Side-chain edits in a minibinder against a SUKH-4 immunity protein

The target is the SUKH-4 immunity protein of a toxin-antitoxin system from Streptosporangiaceae.

Target sequence: MIDYYRDFFERHQWLEHGLSWTVVQPLNEEITVDDLLRRLNGGLAPEQRVMEYPREEAGEEDRPVLLVSGGEGTWGFLELTCGFGLSDRVLTALSTESRVWMVTWHFNGGYTILYAAAGEIRARMRDFIFTEHVFEEGDPSILAGFRAMLDALAPEDYRGKRGAAFAFIEAATGMDLDSELPDVEDAPVVILDNPAA

Starting binder sequence: SRRERILDVLIFLQMILKEISKAGDGKVEELLRKVFLAIKDADSVSKEELEEIIEKGEELQKKYGINPEKFSKDAYAVLEAL

Co-folded model of the target and the binder:
């Protein structure tokens, strides 16, 4: 599992400088992906369009650009504009009748993994790339498995630690990040109106 | 590939410059436009052009209190491989 994501980041080195990956599992069959997109966008339907080369074009957009993956009760959202992440307000709204996992980082740090459900952030670990400086909030049992994965890695194995976050979310949700997703062409993208800050 | 390695540097710098550009500095905006154009035509970016972009990027990072060490290490490794 971690080795898959080591290969992922070796292939997509630009994502090691910044990304946000959010996995959502609605608990209610009436919650559609369009409902989730509205929650992500402050209650309004976001712009959707086709980008010919999302990797090269997303940076031109001042607003967050997302690729959407999944289906059948589990959705993944990969932010390509790097480091916007979702605000606590958006995460709590998104987690209403849904389970939400997010991992995010940007070039300036901010390595964060969290779990939200029932309208609240239940656990959060900050700066997980620097094991000696990890700061945890909430229910420690939720992230105990991730902490064990980090402890098993060499202190300077930064790619391994990034990969562990994705492997842990995959283990919790069944949702992997497809190694082809960052390279899609002529792909539908979602553009959020509101900065996540 | 040469193109992919150049893109890795340019996209990383673009991320940094977009954050700095919130300050409204015209030199940041100027370099950001140059980086944008270089991304669209990365196959045509010469070693000399990339070096100039890297050096200006380092200057602006230092000006705005961003430690350029990570960027510079990655960028110069790519530059020397060209």
């Amino acid at each position: 599992m971690i080795d898959y994501y080591r290969d992922f980041f070796e292939r997509h080195q630009w994502l090691e400088h910044g990304l946000s990956w959010t996995v959502v599992q609605p608990l209610n069959e009436e919650i559609t992906v369009d409902d989730l997109l509205r929650r992500l966008n402050g209650g309004l339907a976001p712009e959707q369009r086709v980008m010919e080369y999302p990797r090269e074009e997303a940076g031109e957009e001042d607003r967050p650009v997302l690729l959407v993956s999944g289906g059948e009760g589990t959705w993944g959202f990969l932010e390509l504009t790097c480091g916007f992440g979702l605000s606590d307000r958006v995460l709590t709204a998104l987690s209403t009748e849904s389970r939400v996992w997010m991992v995010t980082w940007h070039f300036n740090g901010g390595y964060t993994i969290l779990y939200a459900a029932a309208g609240e952030i239940r656990a959060r670990m900050r700066d997980f790339i620097f094991t000696e400086h990890v700061f945890e909030e909430g229910d420690p049992s939720i992230l105990a498995g991730f902490r064990a994965m980090l402890d098993a890695l060499a202190p300077e194995d930064y790619r391994g630690k990034r990969g562990a976050a994705f492997a842990f979310i995959e283990a919790a949700t069944g949702m992997d990040l497809d190694s082809e997703l960052p390279d899609v062409e002529d792909a539908p993208v979602v553009i959020l109106d509101n900065p996540a800050a | 590939s040469r193109r992919e390695r150049i893109l890795d540097v340019l996209i990383f710098l673009q991320m940094i410059l977009k954050e700095i550009s919130k300050a409204g500095d015209g030199k940041v905006e100027e370099l950001l436009r140059k980086v944008f154009l270089a991304i669209k035509d990365a196959d045509s970016v010469s070693k000399e052009e990339l070096e100039e972009i890297i050096e200006k990027g380092e200057e602006l990072q230092k000006k705005y209190g961003i430690n350029p060490e990570k960027f510079s290490k990655d960028a110069y490794a790519v530059l020397e491989a060209l």

All structures and binding effects here are model predictions, and experiments might show otherwise.

Step 1. Binding is evaluated for Ile16Val, in binder helix 1, which is predicted to hurt it. Ile16 packs against target Phe107, whereas the valine variant cannot be placed on the target with confidence. The shorter side chain may not reach the ring.

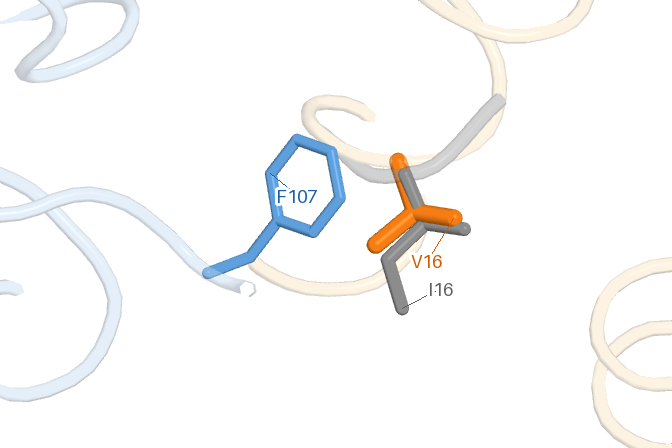
Ile16Val beside target Phe107, with the old side chain gray, the new one orange and target residues blue. Each close-up shows one of several predicted models, with close polar atoms joined by dashes; the description keeps to bonds found in a majority of the models.

Step 2. If Phe36His is made in helix 2, the binder is expected to bind better. Both rings lie against target Glu60, but the more polar histidine may be a better neighbor for an acidic residue. His36 enters the template, the best design so far.

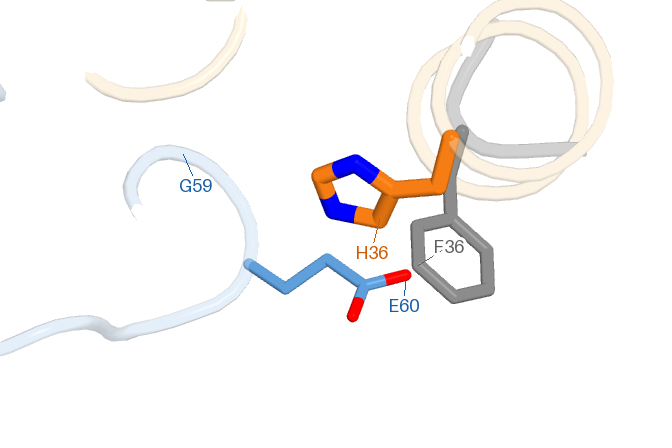
Phe36His with target Gly59 and Glu60.

Step 3. Provided Lys40Arg is present in helix 2, the binder's modelled hold tightens. Both residues form a salt bridge with target Glu60, and arginine's broad guanidinium group may pair more effectively with the carboxylate. Arg40 is carried forward.

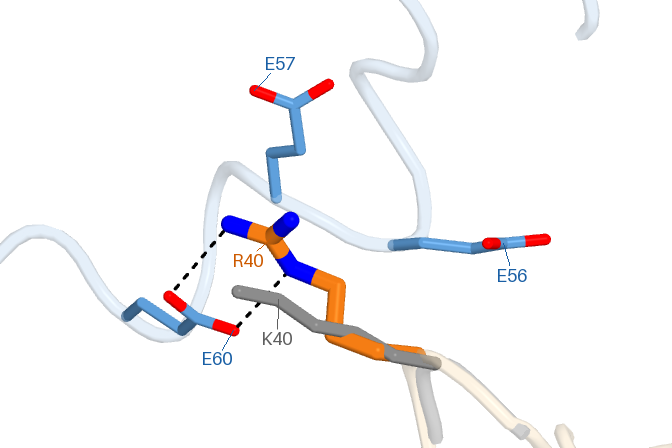
Lys40Arg with target Glu56, Glu57 and Glu60.

Step 4. Ile16Met hurts predicted binding. Methionine still packs against target Phe107, so contact alone is not enough. Since valine also falls short, the position seems to favor isoleucine's particular size and shape, and Ile16 stays.

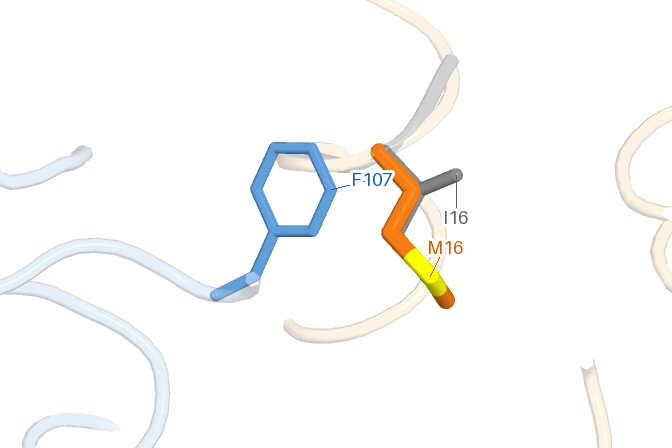
Ile16Met with target Phe107.

Step 5. With Met15Phe in helix 1, the binder is predicted to bind worse. Phenylalanine rests on target His17 and Gly18, as methionine does, so the stiffer ring adds bulk without finding new partners in this template. The edit is set aside.

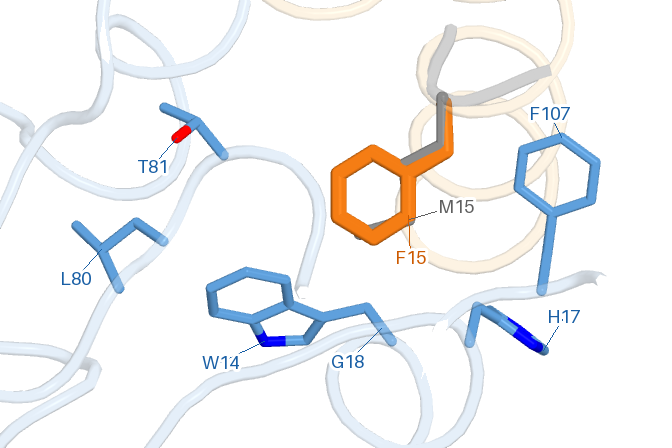
Met15Phe with target Trp14, His17, Gly18, Leu80, Thr81 and Phe107.

Step 6. When Asp8Glu is present in helix 1, the predicted hold stays about the same. Asp8 hydrogen-bonds to target His17 and to the backbone of target Trp14. Glutamate keeps only the backbone bond but packs against target Gln13 and Trp14, while binder Met15 trades target Gly18 for Trp14. Gains and losses appear to cancel, and Asp8 stays.

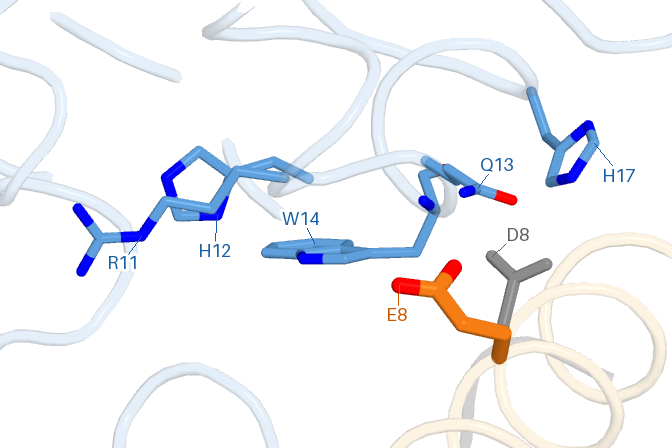
Asp8Glu with target Gln13, Trp14 and His17.

Step 7. Arg40Glu hurts computed binding severely. It replaces the salt-bridge partner of target Glu60 with a negative charge, and no reliable bound arrangement emerges. Repulsion from the target's acidic stretch of Glu56, Glu57 and Glu60 is the likely cause.

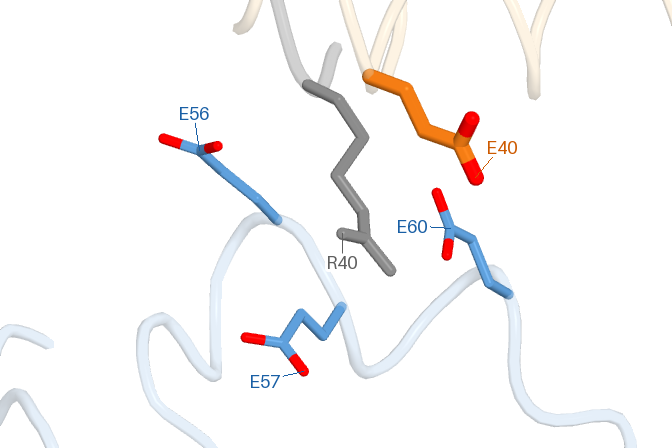
Arg40Glu with target Glu56, Glu57 and Glu60.

Step 8. If His36Gln is made, the binder is expected to bind about equally well. Glutamine keeps the packing on target Glu60 and adds a hydrogen bond to the backbone of target Gly59. The bond brings no clear benefit, perhaps because it merely replaces one to water. The template keeps His36.

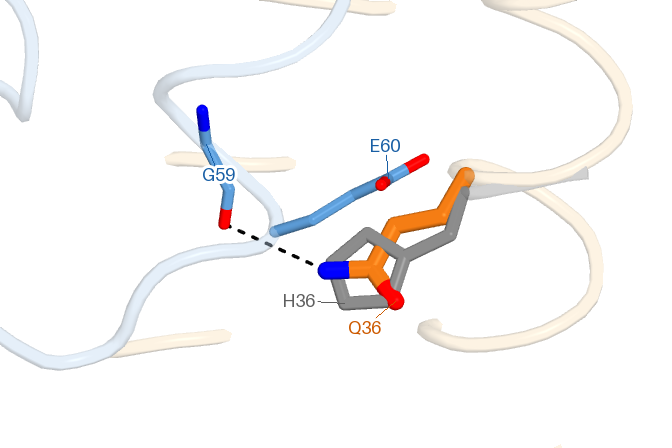
His36Gln with target Gly59 and Glu60.

Step 9. With Asp74Tyr in helix 4, the modelled hold tightens. Aspartate only grazes target His17, whereas tyrosine packs against it and hydrogen-bonds to target Gln13. A long aromatic side chain with a polar tip apparently spans a gap that aspartate leaves open. Tyr74 joins the template.

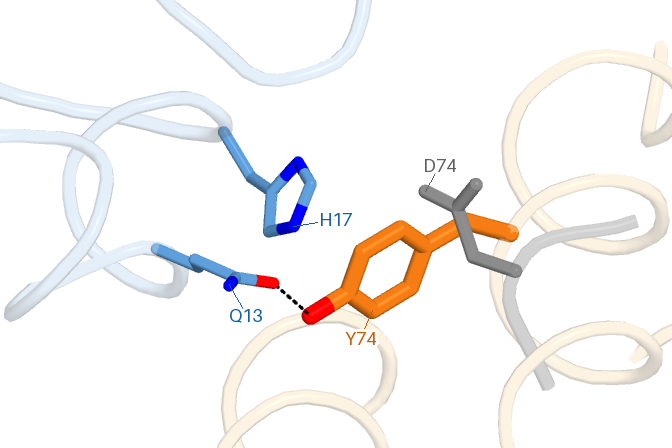
Asp74Tyr with target Gln13 and His17.

Step 10. Gln14Leu and Met15Trp, evaluated together in helix 1, greatly hurt predicted binding. Leu14 lies against target Gly59, as glutamine does, while Trp15 leaves target His17 and Gly18 for Thr81, Cys82 and Phe107. Binder Lys18 loses its packing on target Gly59, and binder Ile66 its packing on target Phe107. The bulky indole or the loss of glutamine's amide could be responsible, but neither edit is tested alone.

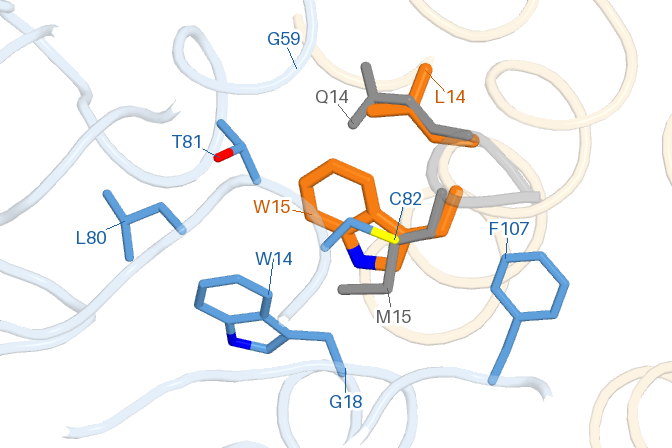
Gln14Leu and Met15Trp with target Trp14, Gly18, Gly59, Thr81, Cys82 and Phe107.

Step 11. If Tyr74Ser is made, the binder is predicted to bind worse. Serine has a hydroxyl but little reach, and tyrosine's contacts with target Gln13 and His17 disappear. Binder Asp8 regains a hydrogen bond to target His17, which apparently does not compensate.

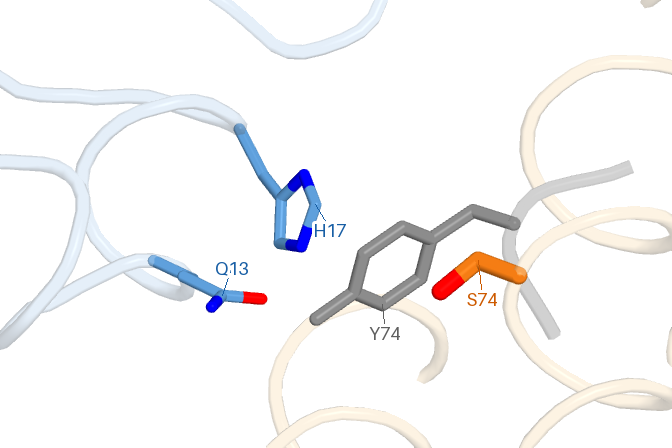
Tyr74Ser with target Gln13 and His17.

Step 12. With Gln14Tyr present, the predicted hold loosens sharply. Gln14 sits against target Gly59, and the tyrosine variant has no dependable placement on the target. Because glycine lets a partner approach the backbone closely, there may be no room for a ring. Gln14 stays.

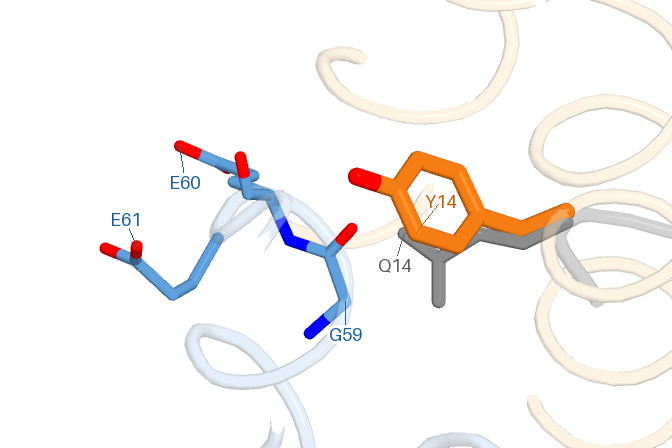
Gln14Tyr laid onto the earlier design's pose, with target Gly59, Glu60 and Glu61.

Step 13. Tyr74Asn hurts modelled binding. Asparagine loses the bond to target Gln13 and only brushes target His17, to which binder Asp8 again hydrogen-bonds. Aspartate, serine and asparagine all trail tyrosine, suggesting that short polar residues cannot do its job. Tyr74 remains.

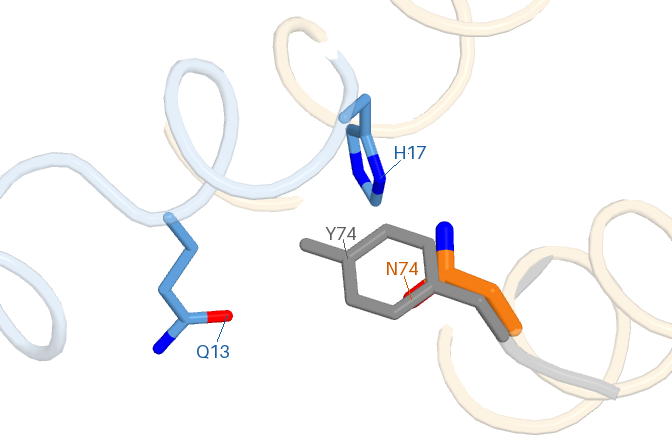
Tyr74Asn with target Gln13 and His17.

Step 14. If Asp8Ile is made, the binder is expected to bind far worse. Isoleucine packs on target Gln13 and Trp14 but cannot make aspartate's hydrogen bond to the Trp14 backbone. Glutamate keeps that bond and is tolerated in step 6, so the bond probably matters more than the packing.

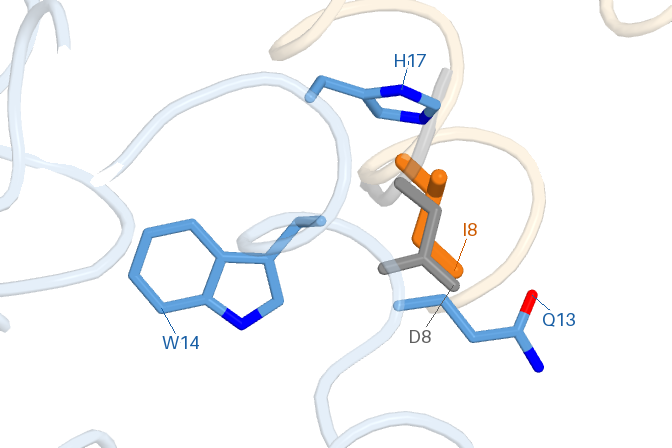
Asp8Ile with target Gln13, Trp14 and His17.

Step 15. Provided Ile66Val is present, in a binder loop, the computed hold is essentially unchanged. Isoleucine packs against target Phe107, while valine scarcely reaches it. The contact therefore seems peripheral, unlike that of binder Ile16 with the same ring. The template keeps Ile66.

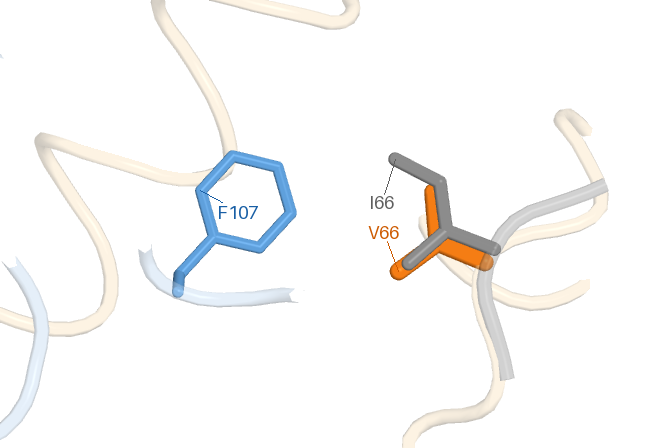
Ile66Val with target Phe107.

Step 16. Binding is evaluated for Met15Phe together with His36Leu, and the pair is predicted to help. Phe15 keeps methionine's contacts with target His17 and Gly18 and also reaches Trp14, Thr81, Cys82 and Phe107. Leu36 packs on target Gly59 as well as Glu60. Binder Lys18 and Ile66 lose their packing on target Gly59 and Phe107, respectively.

The same losses occur in step 10, so they alone seem not to explain that result. Phe15 may now be better seated than in step 5, but Leu36 and Tyr74 are both new since then, and Leu36 is never tested alone. Neither edit can take sole credit, and both enter the template.

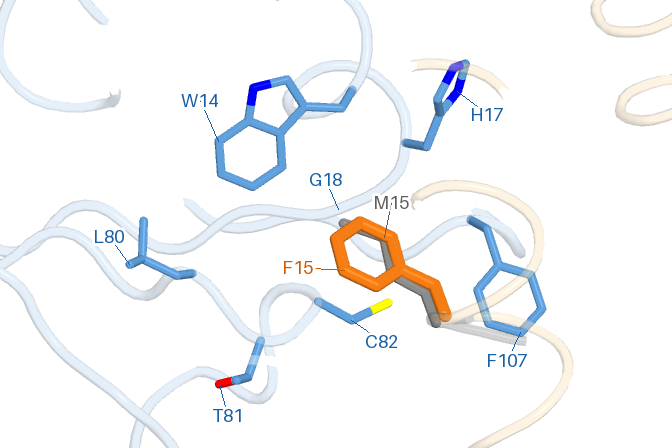
Met15Phe with target Trp14, His17, Gly18, Thr81, Cys82 and Phe107.

Step 17. If Lys70Pro is made in helix 4, the binder is predicted to bind worse. Lys70 lies near the like charge of target Arg162, while proline makes no lasting target contact. Removing a repulsion would be expected to help, so the contacts do not explain the result. Proline may disturb the helix, and Lys70 stays.

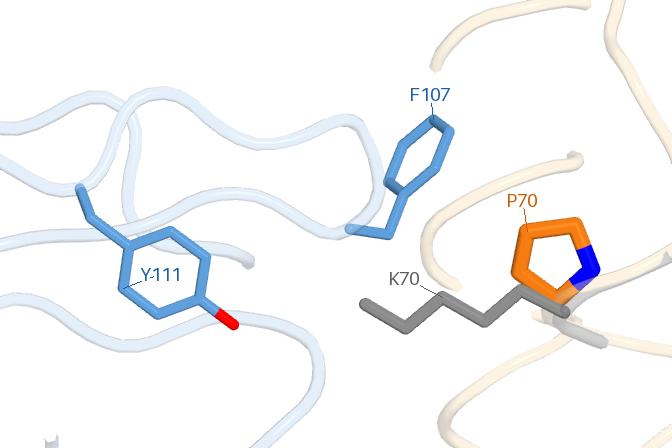
Lys70Pro with target Phe107 and Tyr111.

The best design overall is the template from step 16, which differs from the start by Met15Phe, Phe36Leu, Lys40Arg and Asp74Tyr. It is predicted to bind far better than the starting binder, and its interface is modelled with confidence.

Final binder sequence: SRRERILDVLIFLQFILKEISKAGDGKVEELLRKVLLAIRDADSVSKEELEEIIEKGEELQKKYGINPEKFSKYAYAVLEAL

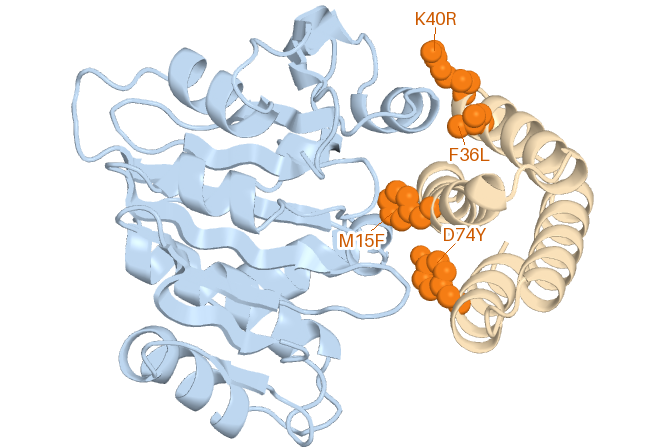
The final complex, with the target pale blue, the binder pale orange and side chains that differ from the start as orange spheres.

Along the target's acidic stretch, the predictions favor positive charge, particularly binder Arg40, which pairs with Glu60 and packs on Glu56 and Glu57. The binder's untested Arg3 and Glu4 form salt bridges with target Glu56 and Arg55, respectively, and its untested Lys18 bonds to the backbone of target Gly59 and Glu61. Nearby, binder position 14 favors glutamine, while position 36 accepts histidine, glutamine or, alongside Phe15, leucine.

On the surface formed by target Gln13, Trp14, His17 and Phe107, the predictions favor closely fitted packing supported by hydrogen bonds. The binder supplies these with aspartate or glutamate at position 8, isoleucine at 16 and tyrosine at 74. Phenylalanine at 15 is favored only in the design that also carries Leu36 and Tyr74. The predictions argue against negative charge at 40, a nonpolar residue at 8, a large ring at 14, Leu14 combined with Trp15, valine or methionine at 16, proline at 70 and short polar side chains at 74.